# Side-chain substitutions in a minibinder against a bacterial DinB-like protein

The target was a bacterial DinB-like domain-containing protein: MSILGSKLDELNTTVAHLIDVYRALPDPDVPVYELWSAKDVLVHLTFWHESFARNLDDLVNGRKPSPLKGRLIDLNQGGVDAMAHLSLADVLGRFEAAHAIIQANIFNPTLTLIPYKKGSRDYTPEEHLDIVNAHINEHLRDVRKALKR

The starting design was a 63-residue minibinder: MEPTTEEIFEELLLELLLHHFRGADEEELREVYAALVAEYFPDGEPPEGMSFEDVMEQVARMR

Here is the predicted structure of the unmutated complex.
């Protein structure tokens, strides 16, 4: 198994855990952070997952990607606000669709460096999978803690 | 045009956050910080409120 394949397997395991937690979620409005419920956390993760998927889709189709730009605090809250009207099921569906796009494209041999956000360097597919995996795991840990209270 | 202090802070925040997600430990994060500070400030001296500890405090809040 390639290094890239191994990192995608790790991410897929993390994503499966995330989906299982959210499908069994008794109350999407349980607070996880001072300003964010469990649903807001999933929206936040979906917002960045869609950005990753979009940048990949652009690159593999020969288009110039448009990575998110602006202050991180504004992007994070703006993403949550933009999807606040969606049901939990709709947010999960969007996350799953974005993940499918990532799975379909991450092995494309034309990929070299993928942008993350305006203002950072670009990262290899392997580095991107590590970043996304760690990000989801950190939030998933905090969601699980909030559910045990 | 030279970046503002706020723009420099945002770049430090983003790079440390992304390196944290890549599994960087504190020593590695300090190295990233030092390299970026040296890039923006020729004397290697960041302004008040932009220490490694100041930026890492925001990393902990921003995810």
């Amino acid at each position: 198994m390639s290094i890239l394949g191994s990192k995608l397997d790790e991410l897929n395991t993390t994503v499966a855990h995330l989906i299982d937690v959210y499908r069994a979620l008794p109350d999407p409005d349980v607070p996880v952070y001072e300003l964010w419920s469990a649903k807001d956390v999933l929206v936040h993760l979906t917002f960045w997952h869609e950005s990753f998927a979009r940048n990949l889709d652009d690159l593999v189709n020969g288009r110039k990607p448009s990575p998110l730009k602006g202050r991180l605090i504004d992007l994070n809250q703006g993403g949550v606000d933009a999807m606040a009207h969606l049901s939990l099921a709709d947010v999960l569906g969007r996350f799953e669709a974005a993940h499918a796009i990532i799975q379909a494209n991450i092995f494309n041999p034309t990929l070299t460096l993928i942008p993350y956000k305006k203002g950072s360097r670009d990262y290899t597919p392997e580095e991107h999978l590590d970043i996304v995996n760690a990000h989801i795991n950190e939030h998933l840990r905090d969601v699980r803690k909030a559910l045990k209270r | 045009m030279e970046p503002t202090t706020e723009e420099i802070f945002e770049e430090l925040l983003l790079e440390l956050l992304l390196h944290h997600f890549r599994g960087a430990d504190e020593e590695e994060l300090r190295e990233v910080y030092a390299a970026l500070v040296a890039e923006y400030f020729p004397d290697g001296e960041p302004p008040e409120g932009m220490s490694f500890e100041d930026v890492m405090e925001q990393v902990a809040r921003m995810r």

On the target, one part of the site comprised Arg71, Leu72, Ile73 and Asn76. A loop supplied Tyr116, Lys117, Ser120, Arg121 and Tyr123, and a helical stretch presented Ile131, Ala134, His135, Glu138 and His139, with Tyr33, Trp36 and His44 nearby. The binder approached with its first helix, which included positions 6 to 22, and its C-terminal tail, positions 62 and 63.

All structures and effects on binding described here were computational judgments of a predicted interface, and none was measured. Each mutant was made from the running best, initially the starting design, and compared with it.

## Glu6 to Phe and Arg63 to Gln

This mutant ranked lower and could not be placed reliably on the target. Binder Glu6 had formed a salt bridge with target Arg71, while Arg63 had paired with target Asp142 and lain against target Tyr33. Neutral replacements could preserve neither ion pair, which may explain the decline.

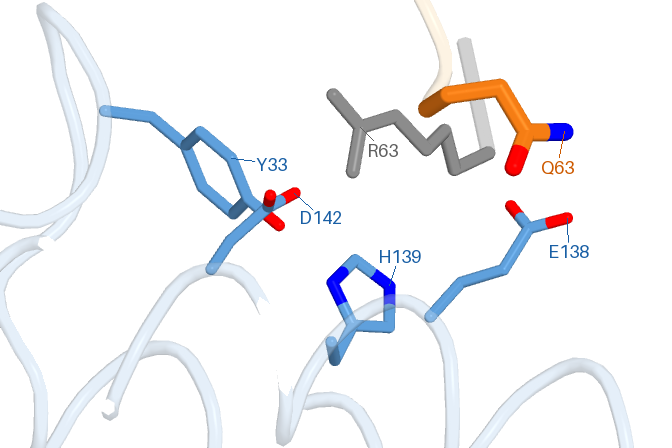
Arg63 to Gln, overlaid on the earlier pose near target Tyr33, Glu138, His139 and Asp142, with the old side chain gray, the new one orange and target residues blue. These views use one predicted model apiece and draw its polar contacts as dashes; the description keeps to bonds found in a majority of the models.

## Glu15 to His and Arg22 to Glu

Together these substitutions were predicted to impair binding severely, leaving no dependable pose. Binder Glu15 had hydrogen-bonded to the target's Tyr123 and Arg121 backbone. Arg22 had formed a salt bridge with target Glu127, so reversing its charge plausibly turned attraction into repulsion.

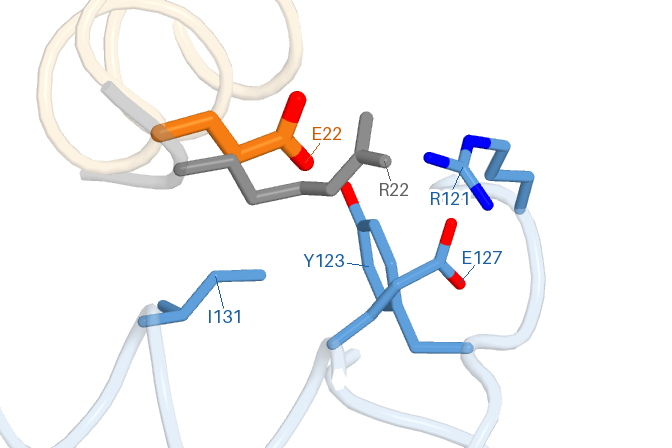
Arg22 to Glu, with target Arg121, Tyr123, Glu127 and Ile131.

## Phe21 to Leu and Met62 to Asn

The mutant ranked higher and became the running best. Leu21 kept phenylalanine's packing against target Ile131, Ala134 and His135, but not Glu138. Met62 had simply rested on target Leu72 and Ile73, whereas Asn62 hydrogen-bonded to the Ile73 backbone and, through its own backbone, to target Asn76. These polar contacts may have anchored the tail, although neither substitution was tested alone.

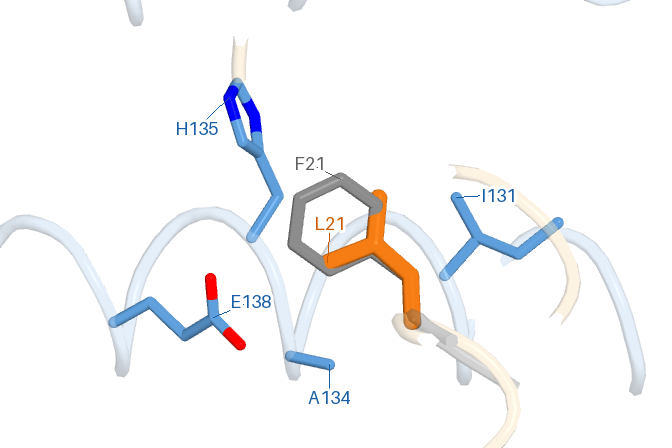
Phe21 to Leu, with target Ile131, Ala134, His135 and Glu138.

## Leu21 to Trp and Gln58 to Glu

This pair ranked below the running best. Trp21 touched target His135 and hydrogen-bonded to Glu138, but lacked leucine's contacts with Ile131 and Ala134. Glu58, in the binder's third helix, only grazed target Ile73. Lost nonpolar packing or the added charge could have been responsible.

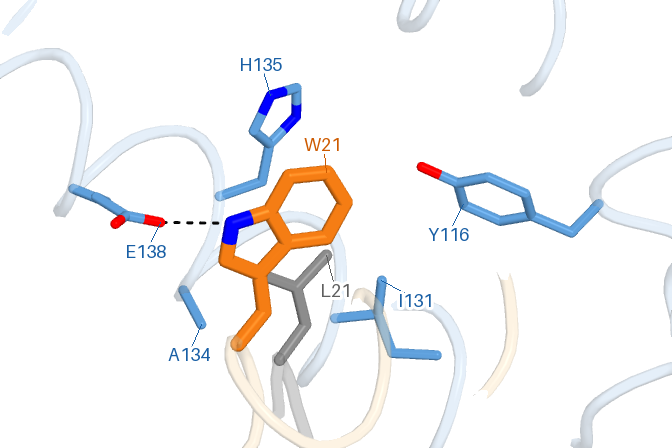
Leu21 to Trp, with target Tyr116, Ile131, Ala134, His135 and Glu138.

## Glu10 to Arg and Asn62 to Gln

Predicted binding was greatly impaired, and the binder's position became uncertain. Glu10 had lain against target Arg71 and hydrogen-bonded to the Leu72 backbone. Arginine would put like charges together there, while the longer Gln62 might misplace the tail's amide.

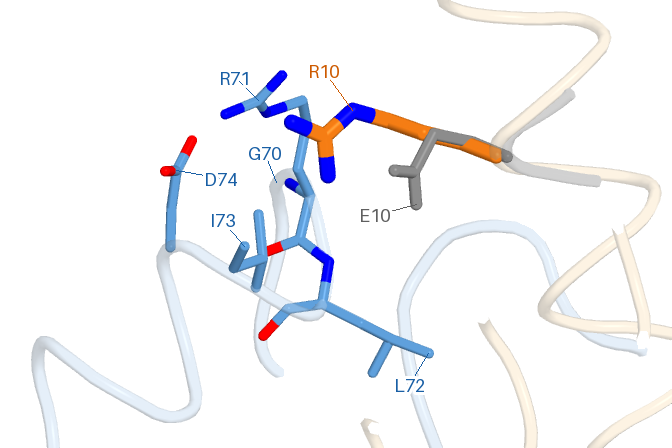
Glu10 to Arg, overlaid on the earlier pose near target Gly70, Arg71, Leu72 and Ile73.

## Leu18 to Pro and Asn62 to Arg

The mutant ranked lower and adopted a different pose. Leu18 had packed against target Tyr116, Tyr123 and Ile131; Pro18 met His135 instead. Arg62 left target Ile73 and Asn76 to pair with Glu138, close to the like charge of Arg141. Proline, lacking a backbone NH, may also have distorted the helix.

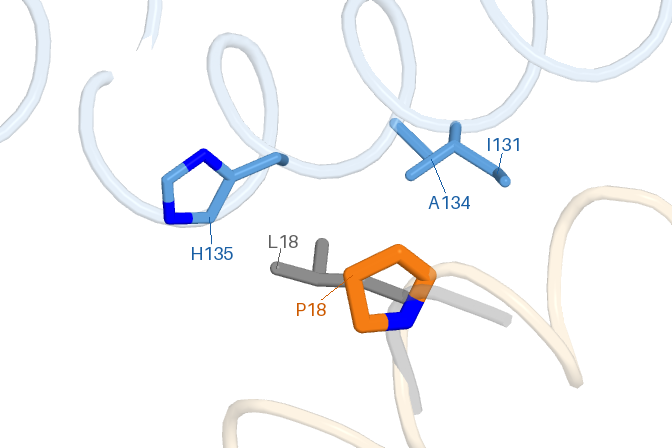
Leu18 to Pro, with the old binder overlaid on the new pose near target Ile131, Ala134 and His135.

## Leu21 to Trp and Arg63 to Pro

The ranking was essentially unchanged, so the running best stayed. Trp21 contacted target Ala134, His135 and Glu138, but not Ile131. Arg63 had by now formed salt bridges with target Glu138 and Asp142 and several hydrogen bonds. Pro63 kept a backbone hydrogen bond to target His44 and nestled against Tyr33, Trp36 and His139. Ring packing perhaps compensated for the lost polar contacts.

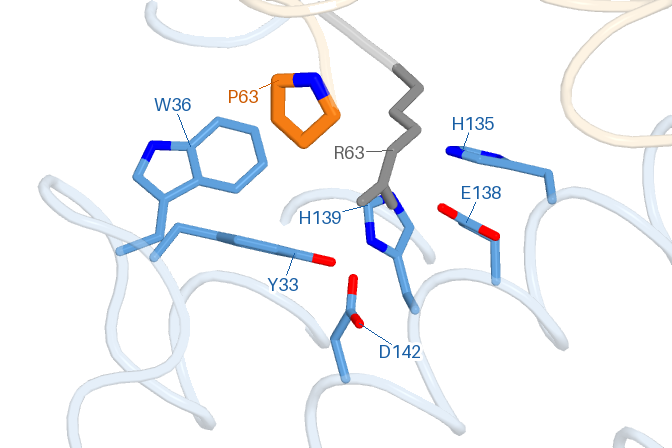
Arg63 to Pro, with target Tyr33, Trp36, His135, Glu138, His139 and Asp142.

## Leu18 to Phe, Leu21 to Trp and Arg63 to Pro

This combination was predicted to improve binding, and all three substitutions were carried forward. It differed from the preceding mutant only by Phe18, which therefore accounted for the gain in this background. Phenylalanine touched the same target residues as leucine, Tyr116, Tyr123 and Ile131, but its larger ring probably filled that aromatic patch better. Trp21 now also reached target Ile131, Pro63 sat as in the preceding mutant, and binder Glu10 gained a salt bridge with target Lys117.

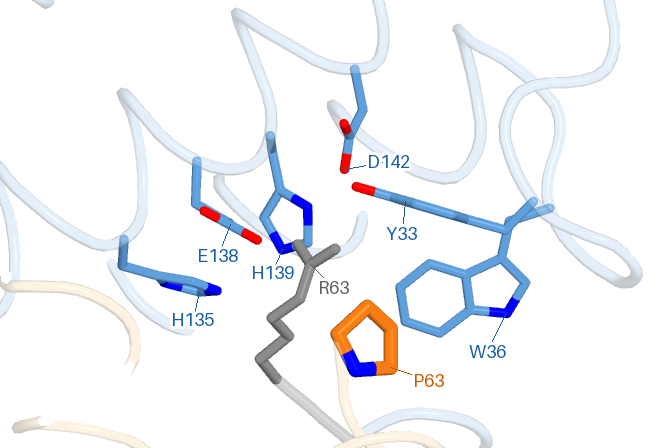
Arg63 to Pro, with target Tyr33, Trp36, His135, Glu138, His139 and Asp142.

## Glu6 to Gln, Glu10 to Trp and Trp21 to Thr

The mutant ranked far lower, with no trustworthy pose. Binder Glu6 and Glu10 had both lain against target Arg71, and Glu10 had paired with Lys117. Neutralizing both while shrinking Trp21 presumably sacrificed charge complementarity and packing at once.

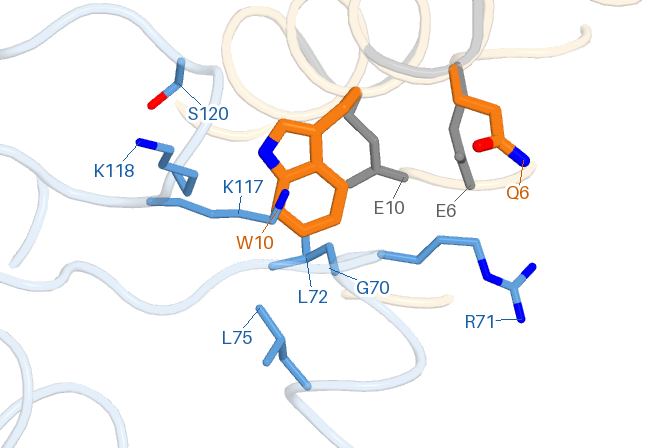
Glu6 to Gln and Glu10 to Trp, overlaid on the earlier pose near target Arg71, Leu72 and Lys117.

## Leu13 to Phe and Arg61 to Met

A large impairment of binding was predicted, and no clear pose emerged. Leu13 had packed against target Leu72, whereas Arg61, in the third helix, had no stable target contact. A rigid ring may have fitted poorly at position 13, though the contacts did not establish this.

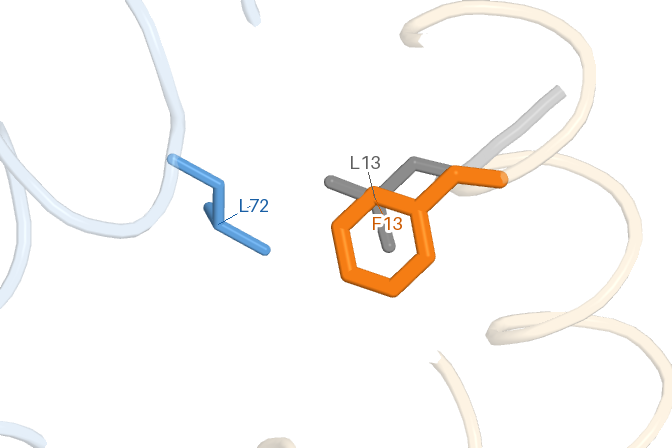
Leu13 to Phe, with target Leu72.

## Phe18 to Pro, Trp21 to Arg and Pro63 to Arg

These substitutions ranked much lower and left the binding geometry unresolved. They removed the rings that had covered the target's Tyr116 and Tyr123, its Ile131 to Glu138 stretch, and its Tyr33 and Trp36. Proline within the first helix probably compounded the loss.

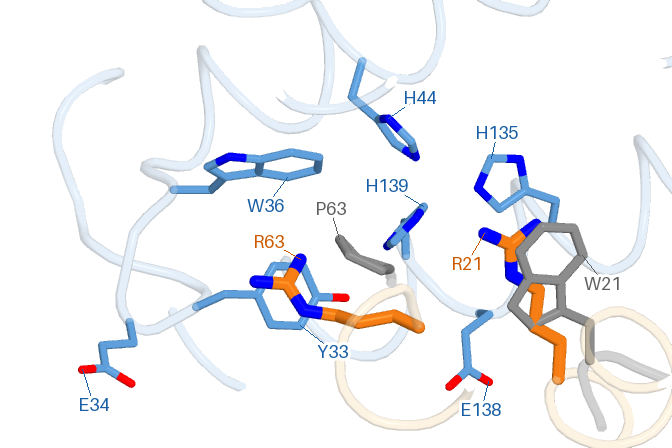
Trp21 to Arg and Pro63 to Arg, overlaid on the earlier pose near target Tyr33, Trp36, His135 and Glu138.

## Leu14 to Ile and Asn62 to His

This mutant ranked about level with the running best and was not kept. Ile14 retained target Lys117 but exchanged Leu72 for Tyr116 and Ser120. His62 preserved the packing on target Leu72 and Ile73 and the hydrogen bond to the Ile73 backbone, losing the one to Asn76. Similar chemistry at both positions may explain the tolerance.

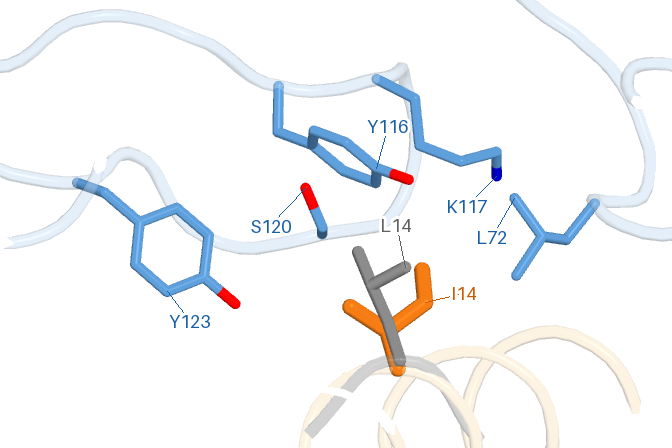
Leu14 to Ile, with target Leu72, Tyr116, Lys117, Ser120 and Tyr123.

## Trp21 to Arg and Pro63 to Arg

The two arginines were predicted to impair binding. Both formed salt bridges with target Glu138, and Arg63 also reached Asp142. However, packing against target Ile131, Ala134, Tyr33, Trp36 and His139 disappeared at these positions, and the ion pairs apparently could not compensate. The decline was smaller than when Pro18 accompanied them, again pointing to Phe18.

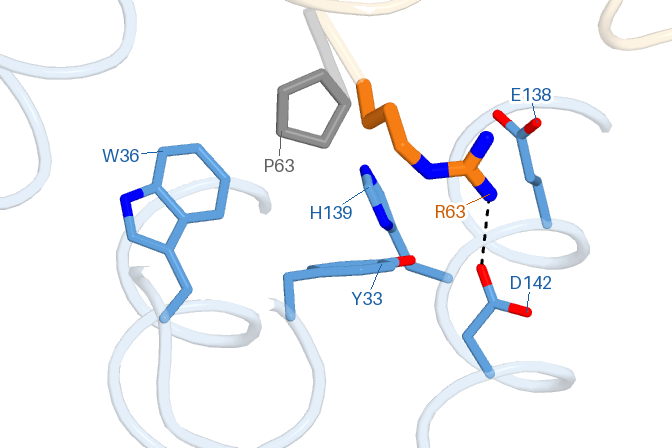
Pro63 to Arg, with target Tyr33, Trp36, Glu138, His139 and Asp142.

## Glu15 to Arg and His20 to Lys

This mutant ranked higher and replaced the running best. His20 had scarcely reached target Glu138, whereas Lys20 formed a salt bridge with it. Arg15 gave up glutamate's salt bridge with target Arg121 and hydrogen bond to Tyr123, placing like charges close together. Binder Glu11 meanwhile gained a hydrogen bond to target Ser120. The new contacts may have outweighed the repulsion, but the substitutions were not separated.

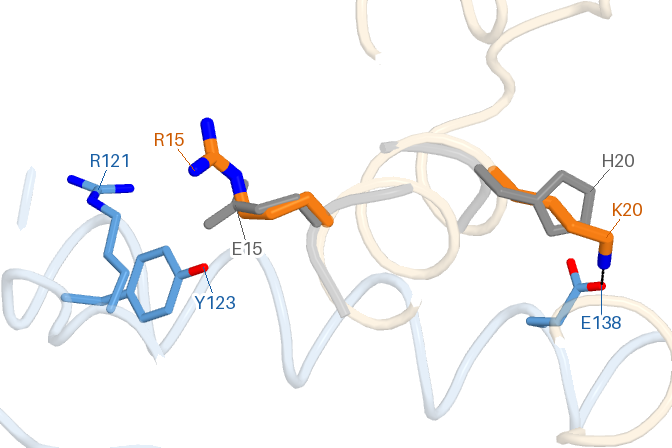
Glu15 to Arg and His20 to Lys, with target Arg121, Tyr123 and Glu138.

## Glu10 to Lys and Leu13 to Val

The ranking fell much lower, and the pose was no longer credible. Lys10 would put a positive charge between target Arg71 and Lys117, where glutamate had been complementary. The shorter Val13 may also have struggled to reach target Leu72.

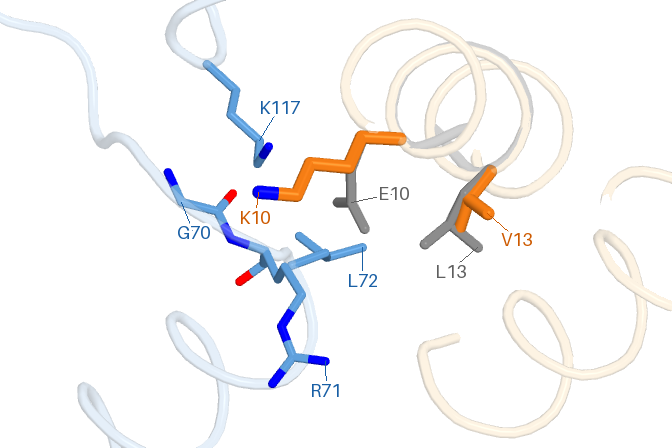
Glu10 to Lys and Leu13 to Val, overlaid on the earlier pose near target Gly70, Arg71, Leu72 and Lys117.

## Glu11 to Met, Gln58 to Arg and Arg61 to Thr

Binding was predicted to be strongly impaired, with no reliable placement. Binder Glu11 had hydrogen-bonded to target Ser120 and the Arg121 backbone, which methionine could hardly reproduce. Gln58 and Arg61 had only brushed target Ile73, making position 11 the likeliest, though unproven, cause.

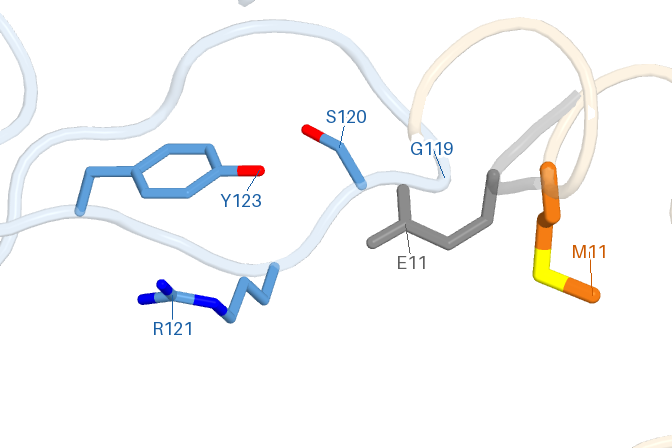
Glu11 to Met, with target Gly119, Ser120, Arg121 and Tyr123.

## Phe18 to Ala and Trp21 to Arg

This pair ranked far below the running best. Ala18 made no lasting target contact, relinquishing Tyr116, Tyr123 and Ile131. Arg21 lost target Ile131 but hydrogen-bonded to His135 and paired with Glu138. Those polar contacts seemingly could not replace the hydrophobic core.

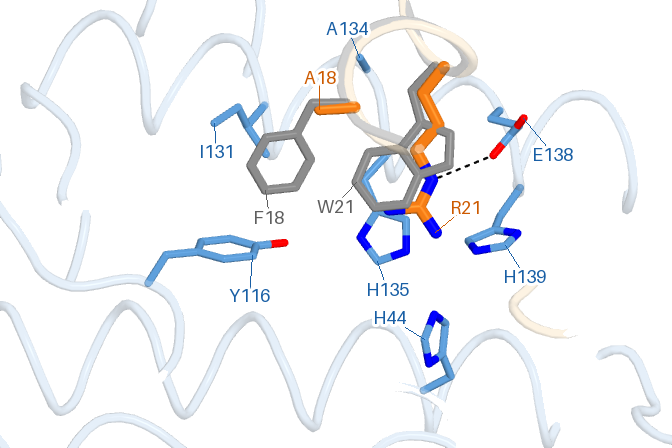
Phe18 to Ala and Trp21 to Arg, with target Tyr116, Ile131, Ala134, His135 and Glu138.

## Phe18 to Ala and Pro63 to Ser

Here the prediction was severely impaired binding, without a well-defined pose. Alanine again removed the ring at binder position 18, while serine offered little surface to target Tyr33, Trp36 and His139. Both losses of packing could have contributed.

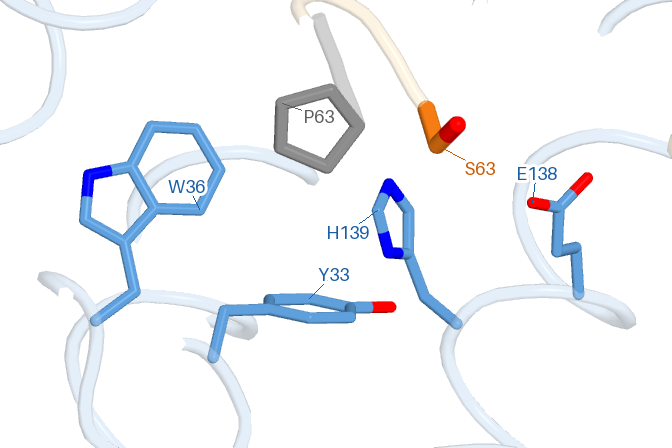
Pro63 to Ser, with target Tyr33, Trp36, Glu138 and His139.

## Leu13 to Asn and Pro63 to Asp

The mutant ranked far lower. Polar Asn13 made only glancing contact with target Leu72, and Asp63 traded proline's packing for a negative charge near target Glu138. Binder Glu10 also lost its salt bridge with target Lys117, and Asn62 its hydrogen bond to target Asn76, suggesting a broadly loosened interface.

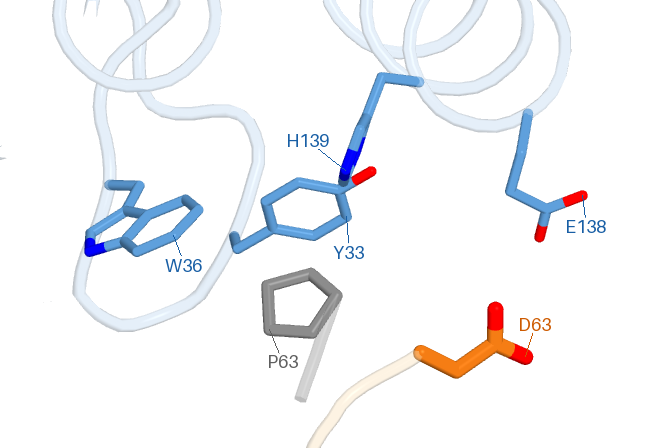
Pro63 to Asp, with target Tyr33, Trp36, Glu138 and His139.

## The final design and what the target favored

The overall best carried Glu15 to Arg, Leu18 to Phe, His20 to Lys, Phe21 to Trp (by way of Leu), Met62 to Asn and Arg63 to Pro. It ranked far higher than the start, with a confidently predicted interface.

Its sequence was: MEPTTEEIFEELLLRLLFHKWRGADEEELREVYAALVAEYFPDGEPPEGMSFEDVMEQVARNP

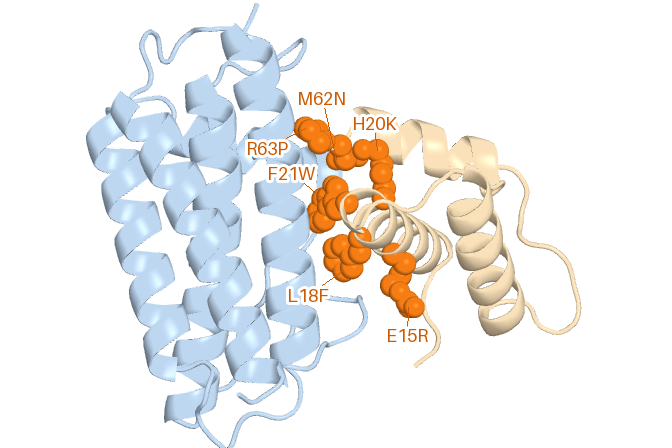
The final complex, with the target pale blue, the binder pale orange and side chains differing from the start as orange spheres.

The predictions favored a hydrophobic core built on binder Phe18, against target Tyr116, Tyr123 and Ile131. Trp21 extended it along the target helix, although leucine had also served there. Leu13 and an aliphatic residue at 14 completed the packing near target Leu72 and Lys117. In the tail, Asn62 or His62 hydrogen-bonded to the target's Ile73 backbone, and Pro63 fitted against its Tyr33, Trp36 and His139.

Around this core, the favored design placed Glu10 by target Arg71 and Lys117, Glu11 by target Ser120, Lys20 by target Glu138 and Arg22 by target Asp130. Arg15 was retained without evidence that it helped on its own.

Because substitutions came in groups, most warnings remained inferences. The predictions argued against proline or alanine at binder position 18, replacing Glu10 or Leu13, arginine or threonine at 21, and acidic residues at 22 or 63. They favored salt bridges added beside the nonpolar packing over salt bridges that replaced it.